# Designing a minibinder against the DMP19 C-terminal domain

The target is a protein from Pseudomonadota that contains the C-terminal domain of the DNA mimic protein DMP19.

Target sequence: MKFLDEAFDRACSRYSGSNFDQLDEADKILVTIWGLEGDVNNGGFDQYYFNSSGDLAFHAPVALRRIGAHHMAQIADDANKLFGPNGPARNPDEREAQLLAMATNGSEPHRWDELTRAFQSYPDDISALLAAFLEARSHIPK

The site is largely helical. It includes the target's acidic Asp39, Asp46, Asp93, Glu96, Glu108 and Asp113, polar Asn42, Gln47, Asn51 and Ser52, and nonpolar Phe50, Pro92, Leu100, Ala103 and Pro109.

Starting binder: MRRLVKIVYVPNDDILYFIFKNDDGSRRAYKLRLETLDPEKFIEQVREDGEEYGDEVEEILKELLR

Here is the predicted structure of the unmutated complex.
Amino acid sequence: MKFLDEAFDRACSRYSGSNFDQLDEADKILVTIWGLEGDVNNGGFDQYYFNSSGDLAFHAPVALRRIGAHHMAQIADDANKLFGPNGPARNPDEREAQLLAMATNGSEPHRWDELTRAFQSYPDDISALLAAFLEARSHIPK
Amino acid sequence: MRRLVKIVYVPNDDILYFIFKNDDGSRRAYKLRLETLDPEKFIEQVREDGEEYGDEVEEILKELLR
Repeated sequence: MKFLDEAFDRACSRYSGSNFDQLDEADKILVTIWGLEGDVNNGGFDQYYFNSSGDLAFHAPVALRRIGAHHMAQIADDANKLFGPNGPARNPDEREAQLLAMATNGSEPHRWDELTRAFQSYPDDISALLAAFLEARSHIPK
Repeated sequence: MRRLVKIVYVPNDDILYFIFKNDDGSRRAYKLRLETLDPEKFIEQVREDGEEYGDEVEEILKELLR
């Protein structure tokens, strides 16, 4: 518990909003999952995509798969695929335009609600999987 | 500090998104479903992040819902 809180705090303090690609793998995973969990639980995937946490939505399925959270990775991937084959843009203005286009083309609120409910059922134990992932990295020889 | 910069209305879903921008340029949106409108519950949700943000949303909703 406290170990994960410190890892999240460190990763989020290292992330500037524009340096994602320069972060190490663990920090990328931590900052991505932090924003995903925080925002989807707060207001659903649709609110998440309007938030700046949605800048990292393209990475969310990758991060969840990397730690073994395969059910939640599929849910995040399904949500991203609502944007089409290229997924949600990293740029927030472009992504907002995508969301508005989806609403105009008959997107239903229940599709966001259905995916949000599935995520919030927590079919994977993200806390345990993250802890195991970080522990495994601390034992890798340099 | 967070500033309200945009309100987005999605007519097909009948949802308002209140989009704030933090000092660092990042965005925070709050969703209000108009079909199940409970403005006091929504205002309280925003107030959890800061009293002044809830007060600002309250004033805007008074204008929009008059």

This 66-residue minibinder meets the site mainly through three strands. Every structure and outcome here is a computational prediction, not an assay result. All mutations are in the binder, and each design is built on the running best and compared with it.

## Design 1: N12K/D13I/R28K/V46I

Q: What does N12K/D13I/R28K/V46I do to the starting design?

A: Computed binding is essentially unchanged, so the start remains the running best. Loop position 12 loses its hydrogen bonds to the target backbone at Ala103 and Thr104, while strand position 28 trades a hydrogen bond with target Asn42 for a salt bridge with Asp39. Ile13 rests on target Pro109 as aspartate did, and helix position 46 has no steady contact. Gains and losses may cancel.

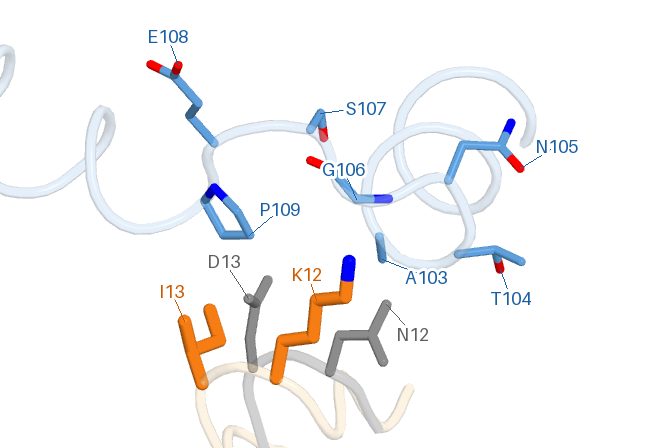
N12K/D13I near target Ala103, Thr104 and Pro109, with old side chains gray, new ones orange and target residues blue. In every panel, a dashed line is a polar contact in that particular model; the description keeps to bonds found in a majority of the models.

## Design 2: N12T/I15R/S26V/Q45K

Q: How does N12T/I15R/S26V/Q45K fare?

A: It is predicted to bind better and becomes the running best. On the second strand, Ile15 only grazed target Asp46, whereas Arg15 forms salt bridges with Asp46 and Asp113. On the first helix, Lys45 turns a faint contact with target Asn42 into packing and a hydrogen bond to its backbone. Thr12 gives up asparagine's hydrogen bonds, and position 26 still just brushes target Ser52. Added positive charge plausibly suits this acidic site, though no mutation is isolated.

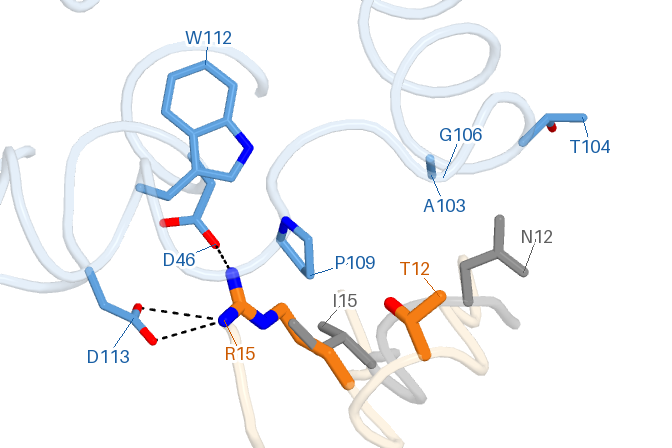
N12T/I15R near target Asp46, Ala103 and Asp113.

## Design 3: R15F/A29V

Q: What follows from R15F/A29V?

A: It is a far poorer predicted binder, with no reliable docked arrangement. Phenylalanine cannot make Arg15's salt bridges. On the third strand, Ala29 lay against target Phe50, its backbone bonded to Gln47 and Asn51, so a branched valine may crowd that spot. Either mutation could be responsible.

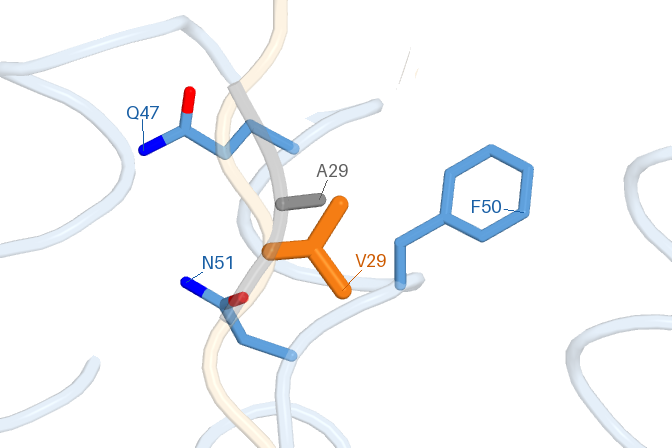
A29V beside target Gln47, Phe50 and Asn51.

## Design 4: I19L

Q: Does I19L, on the second strand, make a difference?

A: Computed binding holds about level, and the running best stays. Leucine lies against target Phe50 as isoleucine did, suggesting that either hydrophobic shape suits the ring.

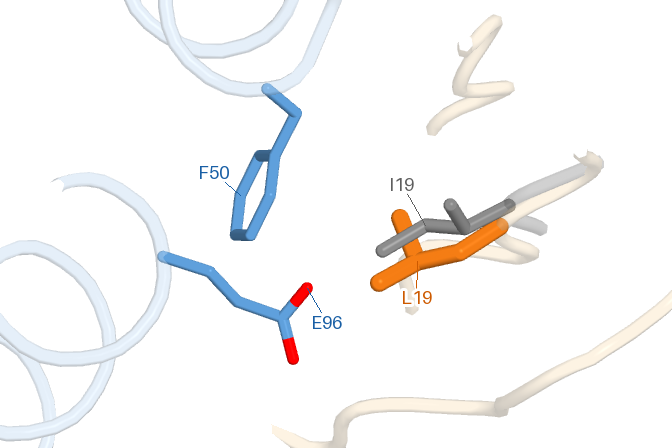
I19L beside target Phe50 and Glu96.

## Design 5: Y17K/R33Y

Q: What about the strand mutations Y17K/R33Y?

A: Computed binding drops sharply, and the placement becomes uncertain. Tyr17 hydrogen-bonded to target Asp46 and packed against it and Phe50, while Arg33 paired with target Asp113. The pair removes both an aromatic contact and a salt bridge, so the blame cannot be divided.

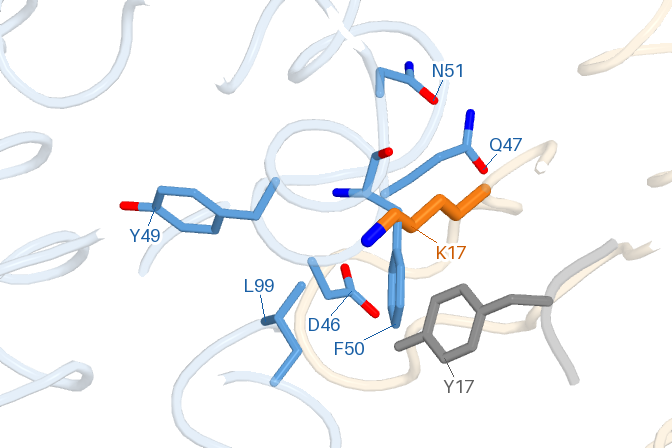
Y17K, laid onto the earlier design's pose, near target Asp46 and Phe50.

## Design 6: K6M/I19A/R27Y/R33L

Q: Where does K6M/I19A/R27Y/R33L lead?

A: This design is far inferior by the score and finds no dependable pose. Three charged strand residues go at once: Lys6 paired with target Glu96, Arg27 with Asp93 and Glu96, and Arg33 with Asp113. Alanine also offers target Phe50 much less surface than Ile19 did. Any of these losses could contribute.

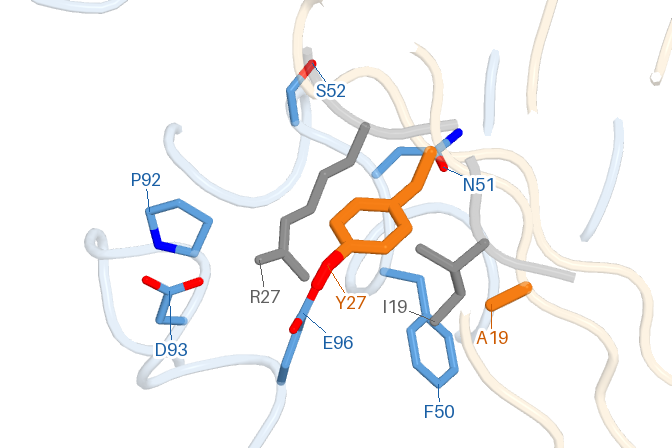
R27Y/I19A near target Phe50, Asp93 and Glu96.

## Design 7: R27D

Q: What happens with R27D alone?

A: It is predicted to bind far worse, with no settled pose. On the third strand, Arg27 bridged target Asp93 and Glu96, leaned on Asn51 and Pro92, and bonded to Ser52 through its backbone. Aspartate is shorter and probably repelled by the two acids.

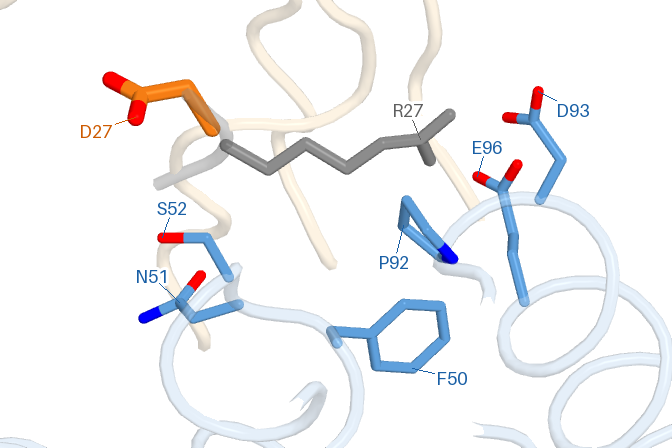
R27D near target Ser52, Asp93 and Glu96.

## Design 8: I19Q

Q: How does I19Q compare?

A: Computed binding goes down. Isoleucine packed against target Phe50, but glutamine only skims Phe50 and Glu96. Contacts elsewhere shift both ways, including a loss of packing between binder Val8 and target Leu100. Together with I19L, this suggests that the ring favors a nonpolar partner.

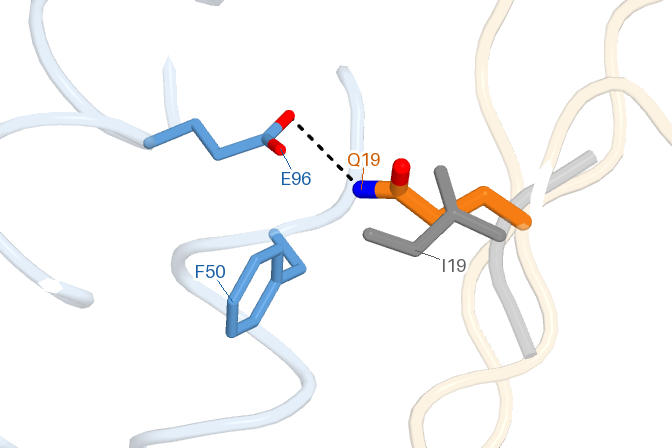
I19Q beside target Phe50 and Glu96.

## Design 9: K45N

Q: What is the effect of K45N?

A: The mutation is computed to be unfavorable. Lysine packed on target Asn42 and hydrogen-bonded to its backbone, whereas asparagine hardly reaches it. Binder Arg15 also loses target Asp113. Lysine's length and charge probably help from this helix.

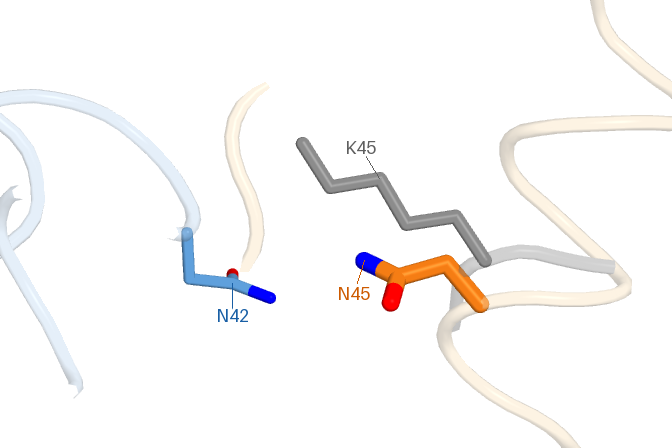
K45N beside target Asn42.

## Design 10: Y17I

Q: How does Y17I turn out?

A: It is a much poorer predicted binder, and its position on the target is unresolved. Isoleucine is hydrophobic but has neither tyrosine's ring to lay against target Phe50 nor its hydroxyl for Asp46. Nonpolar bulk alone seems insufficient.

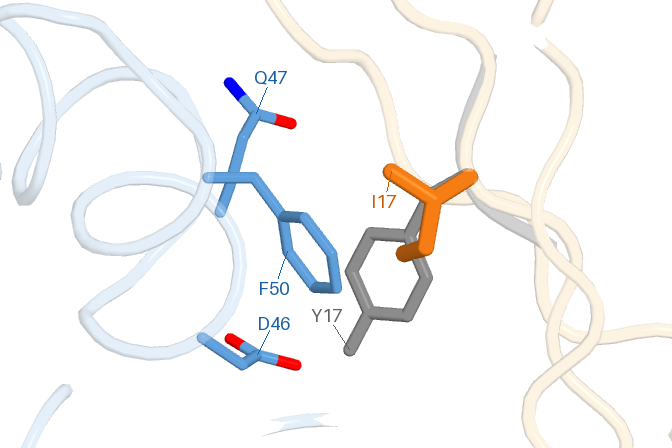
Y17I near target Asp46, Gln47 and Phe50.

## Design 11: K31L

Q: What does K31L do on the third strand?

A: Computed binding falls steeply, leaving no trustworthy pose. Lys31 packed and formed a salt bridge with target Asp46, and hydrogen-bonded to the backbone of Gly43. Leucine has no amino group for either bond, which probably explains the fall.

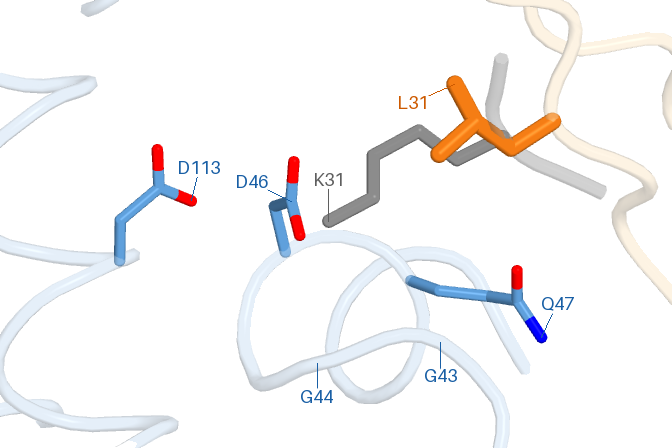
K31L near target Gly43, Asp46 and Gln47.

## Design 12: R27Y

Q: And R27Y by itself?

A: It is predicted to bind much worse, again without a reliable pose. Tyrosine is large but cannot replace arginine's salt bridges to target Asp93 and Glu96. Since an acidic and a neutral replacement both fare badly, positive charge with long reach appears important.

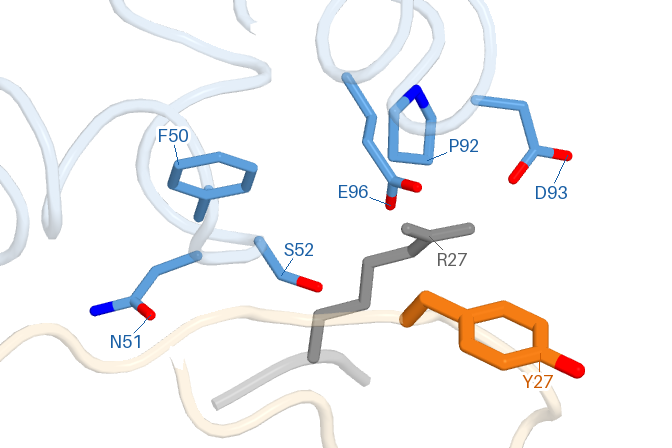
R27Y, laid onto the earlier design's pose, near target Pro92, Asp93 and Glu96.

## Design 13: V10L/D13A/V26G/E58K

Q: What comes of V10L/D13A/V26G/E58K?

A: The design is inferior by the score. On the first strand, Leu10 keeps valine's contact with target Ala103 and adds Phe50. Ala13 removes a like charge near target Asp113 and rests on Pro109. Position 26 still grazes target Ser52, and helix position 58 has no steady contact. These contacts do not explain the loss, though glycine might loosen the third strand.

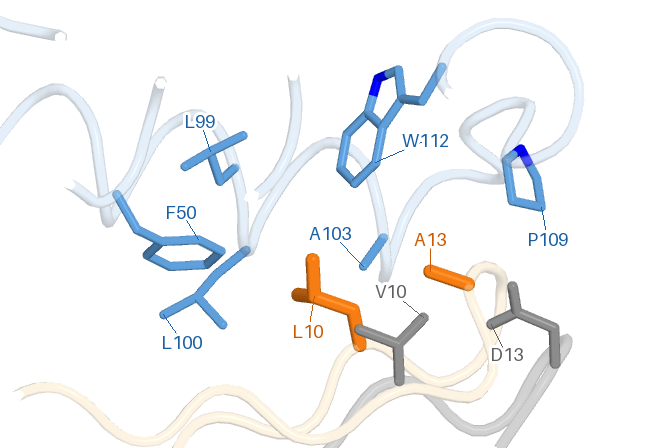
V10L/D13A near target Phe50, Ala103 and Pro109.

## Design 14: R28A

Q: What does R28A change?

A: Computed binding declines. Both arginine and alanine make only a glancing contact with target Asn51, so direct contacts offer no explanation. Longer-range attraction to the acidic site may be lost.

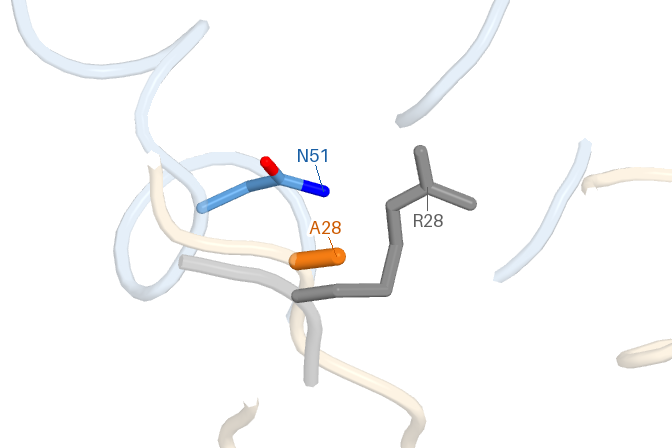
R28A beside target Asn51.

## Design 15: V8M/Y17I/V26I/Y30F

Q: How does V8M/Y17I/V26I/Y30F perform?

A: It is computed to be highly unfavorable, with no clear docking. Binder Val8 packed on target Leu100, while Val26 and Tyr30 only brushed Ser52 and Gln47. Y17I, which removes the ring from target Asp46 and Phe50, had this effect alone, so we learn little about the others.

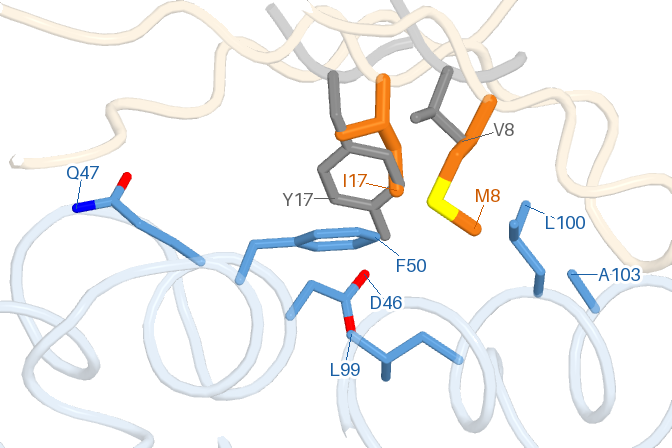
V8M/Y17I near target Asp46, Phe50 and Leu100.

## Design 16: R2S/V10I

Q: What results from R2S/V10I?

A: Computed binding goes up, and both mutations are carried forward. Loop position 2 has no steady contact either way. Ile10 packs on target Ala103 as valine did, perhaps more snugly. Binder Arg15 exchanges target Asp113 for Glu108, Asp13 regains Pro109, and Val8 leaves Leu100. Neither mutation can be credited alone.

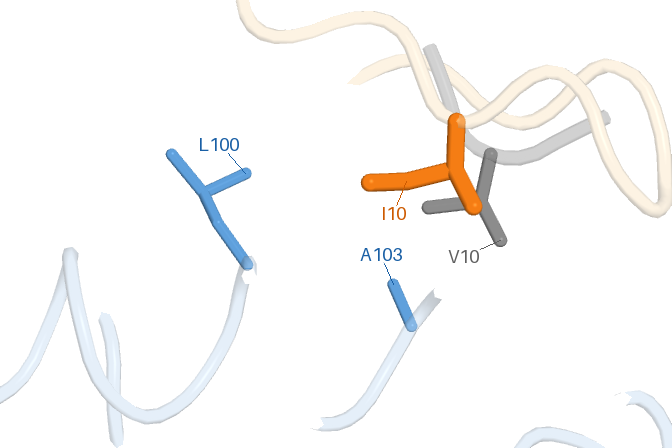
V10I beside target Leu100 and Ala103.

## Design 17: G50Q

Q: Does G50Q, in a binder loop, matter?

A: It is a better predicted binder and becomes the running best. Neither residue contacts the target steadily, so the interface does not explain the gain. Replacing a flexible glycine might steady the binder's own fold.

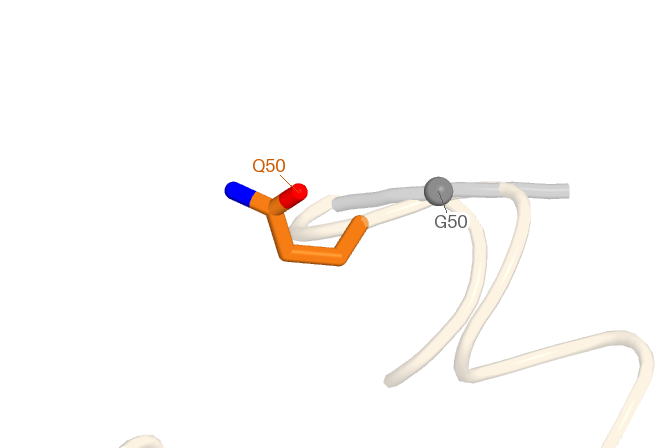
G50Q, with no target residue close enough to be drawn.

## Design 18: I7V/T12K

Q: What do we get from I7V/T12K?

A: It is predicted to bind far worse. Strand position 7 has no steady target contact before or after. Thr12 grazed target Ala103 and Pro109, while Lys12 packs on Gly106. The contacts leave so large a drop unexplained, and Lys12 also appeared in design 1 without a net loss.

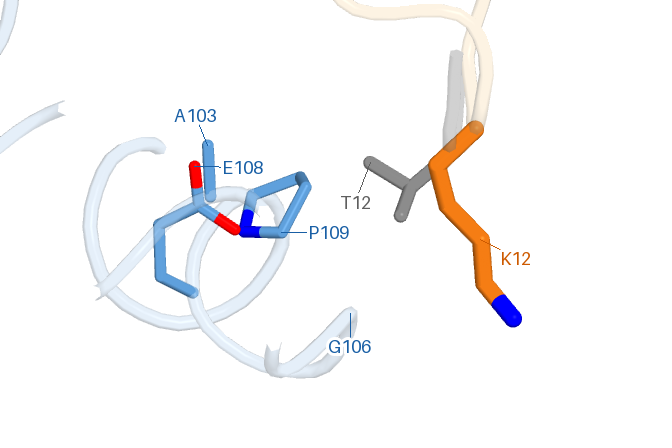
T12K near target Ala103, Gly106 and Pro109.

## Design 19: I10V/D14G

Q: How does I10V/D14G fare?

A: Computed binding goes down. Val10 still packs on target Ala103, and strand position 14 has no steady contact either way. The loss comes although binder Arg15 gains a salt bridge with target Asp46. A smaller side chain at 10 or a looser backbone at 14 could be the cause.

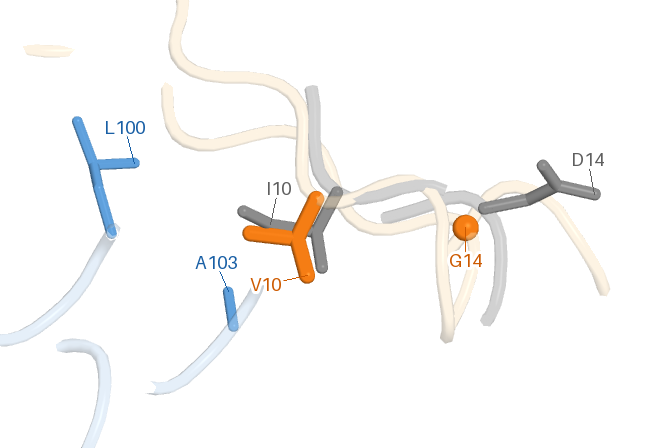
I10V/D14G near target Leu100 and Ala103.

## The final design

Design 17 is the overall best, carrying R2S/V10I/N12T/I15R/S26V/Q45K/G50Q. It is predicted to bind far better than the start, with a confidently modelled interface.

Final sequence: MSRLVKIVYIPTDDRLYFIFKNDDGVRRAYKLRLETLDPEKFIEKVREDQEEYGDEVEEILKELLR

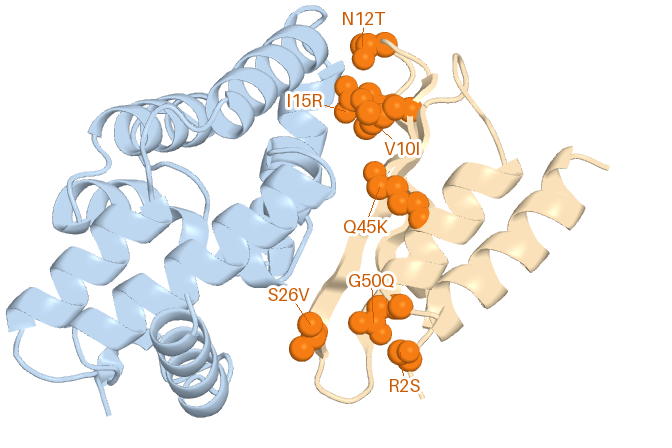
The final complex, with the target pale blue, the binder pale orange and side chains that differ from the start as orange spheres.

## What this target wants

The predictions favor long, positive side chains facing the target's acids. The clearest cases are binder Arg27 at Asp93 and Glu96, and Lys31 at Asp46. In the final model, binder Lys6, Arg15, Arg28 and Arg33 also pair with target Glu96, Glu108, Asp39 and Asp113 respectively, though only Arg28 is tested alone. Binder Lys45 reaches the backbone of target Asn42.

Around target Phe50, they favor tyrosine at binder position 17, which also bonds to Asp46, and isoleucine or leucine at 19. Small Ala29 sits in the third strand, whose backbone bonds to target Gln47, Asn51 and Ser52. Binder Ile10 covers target Ala103, and Gln50 helps without a steady contact.

The predictions argue against removing the charge at binder positions 27, 28 or 31, replacing Tyr17 with isoleucine, making position 19 polar, or shortening Lys45 to asparagine. Extra contacts alone do not ensure better predicted binding.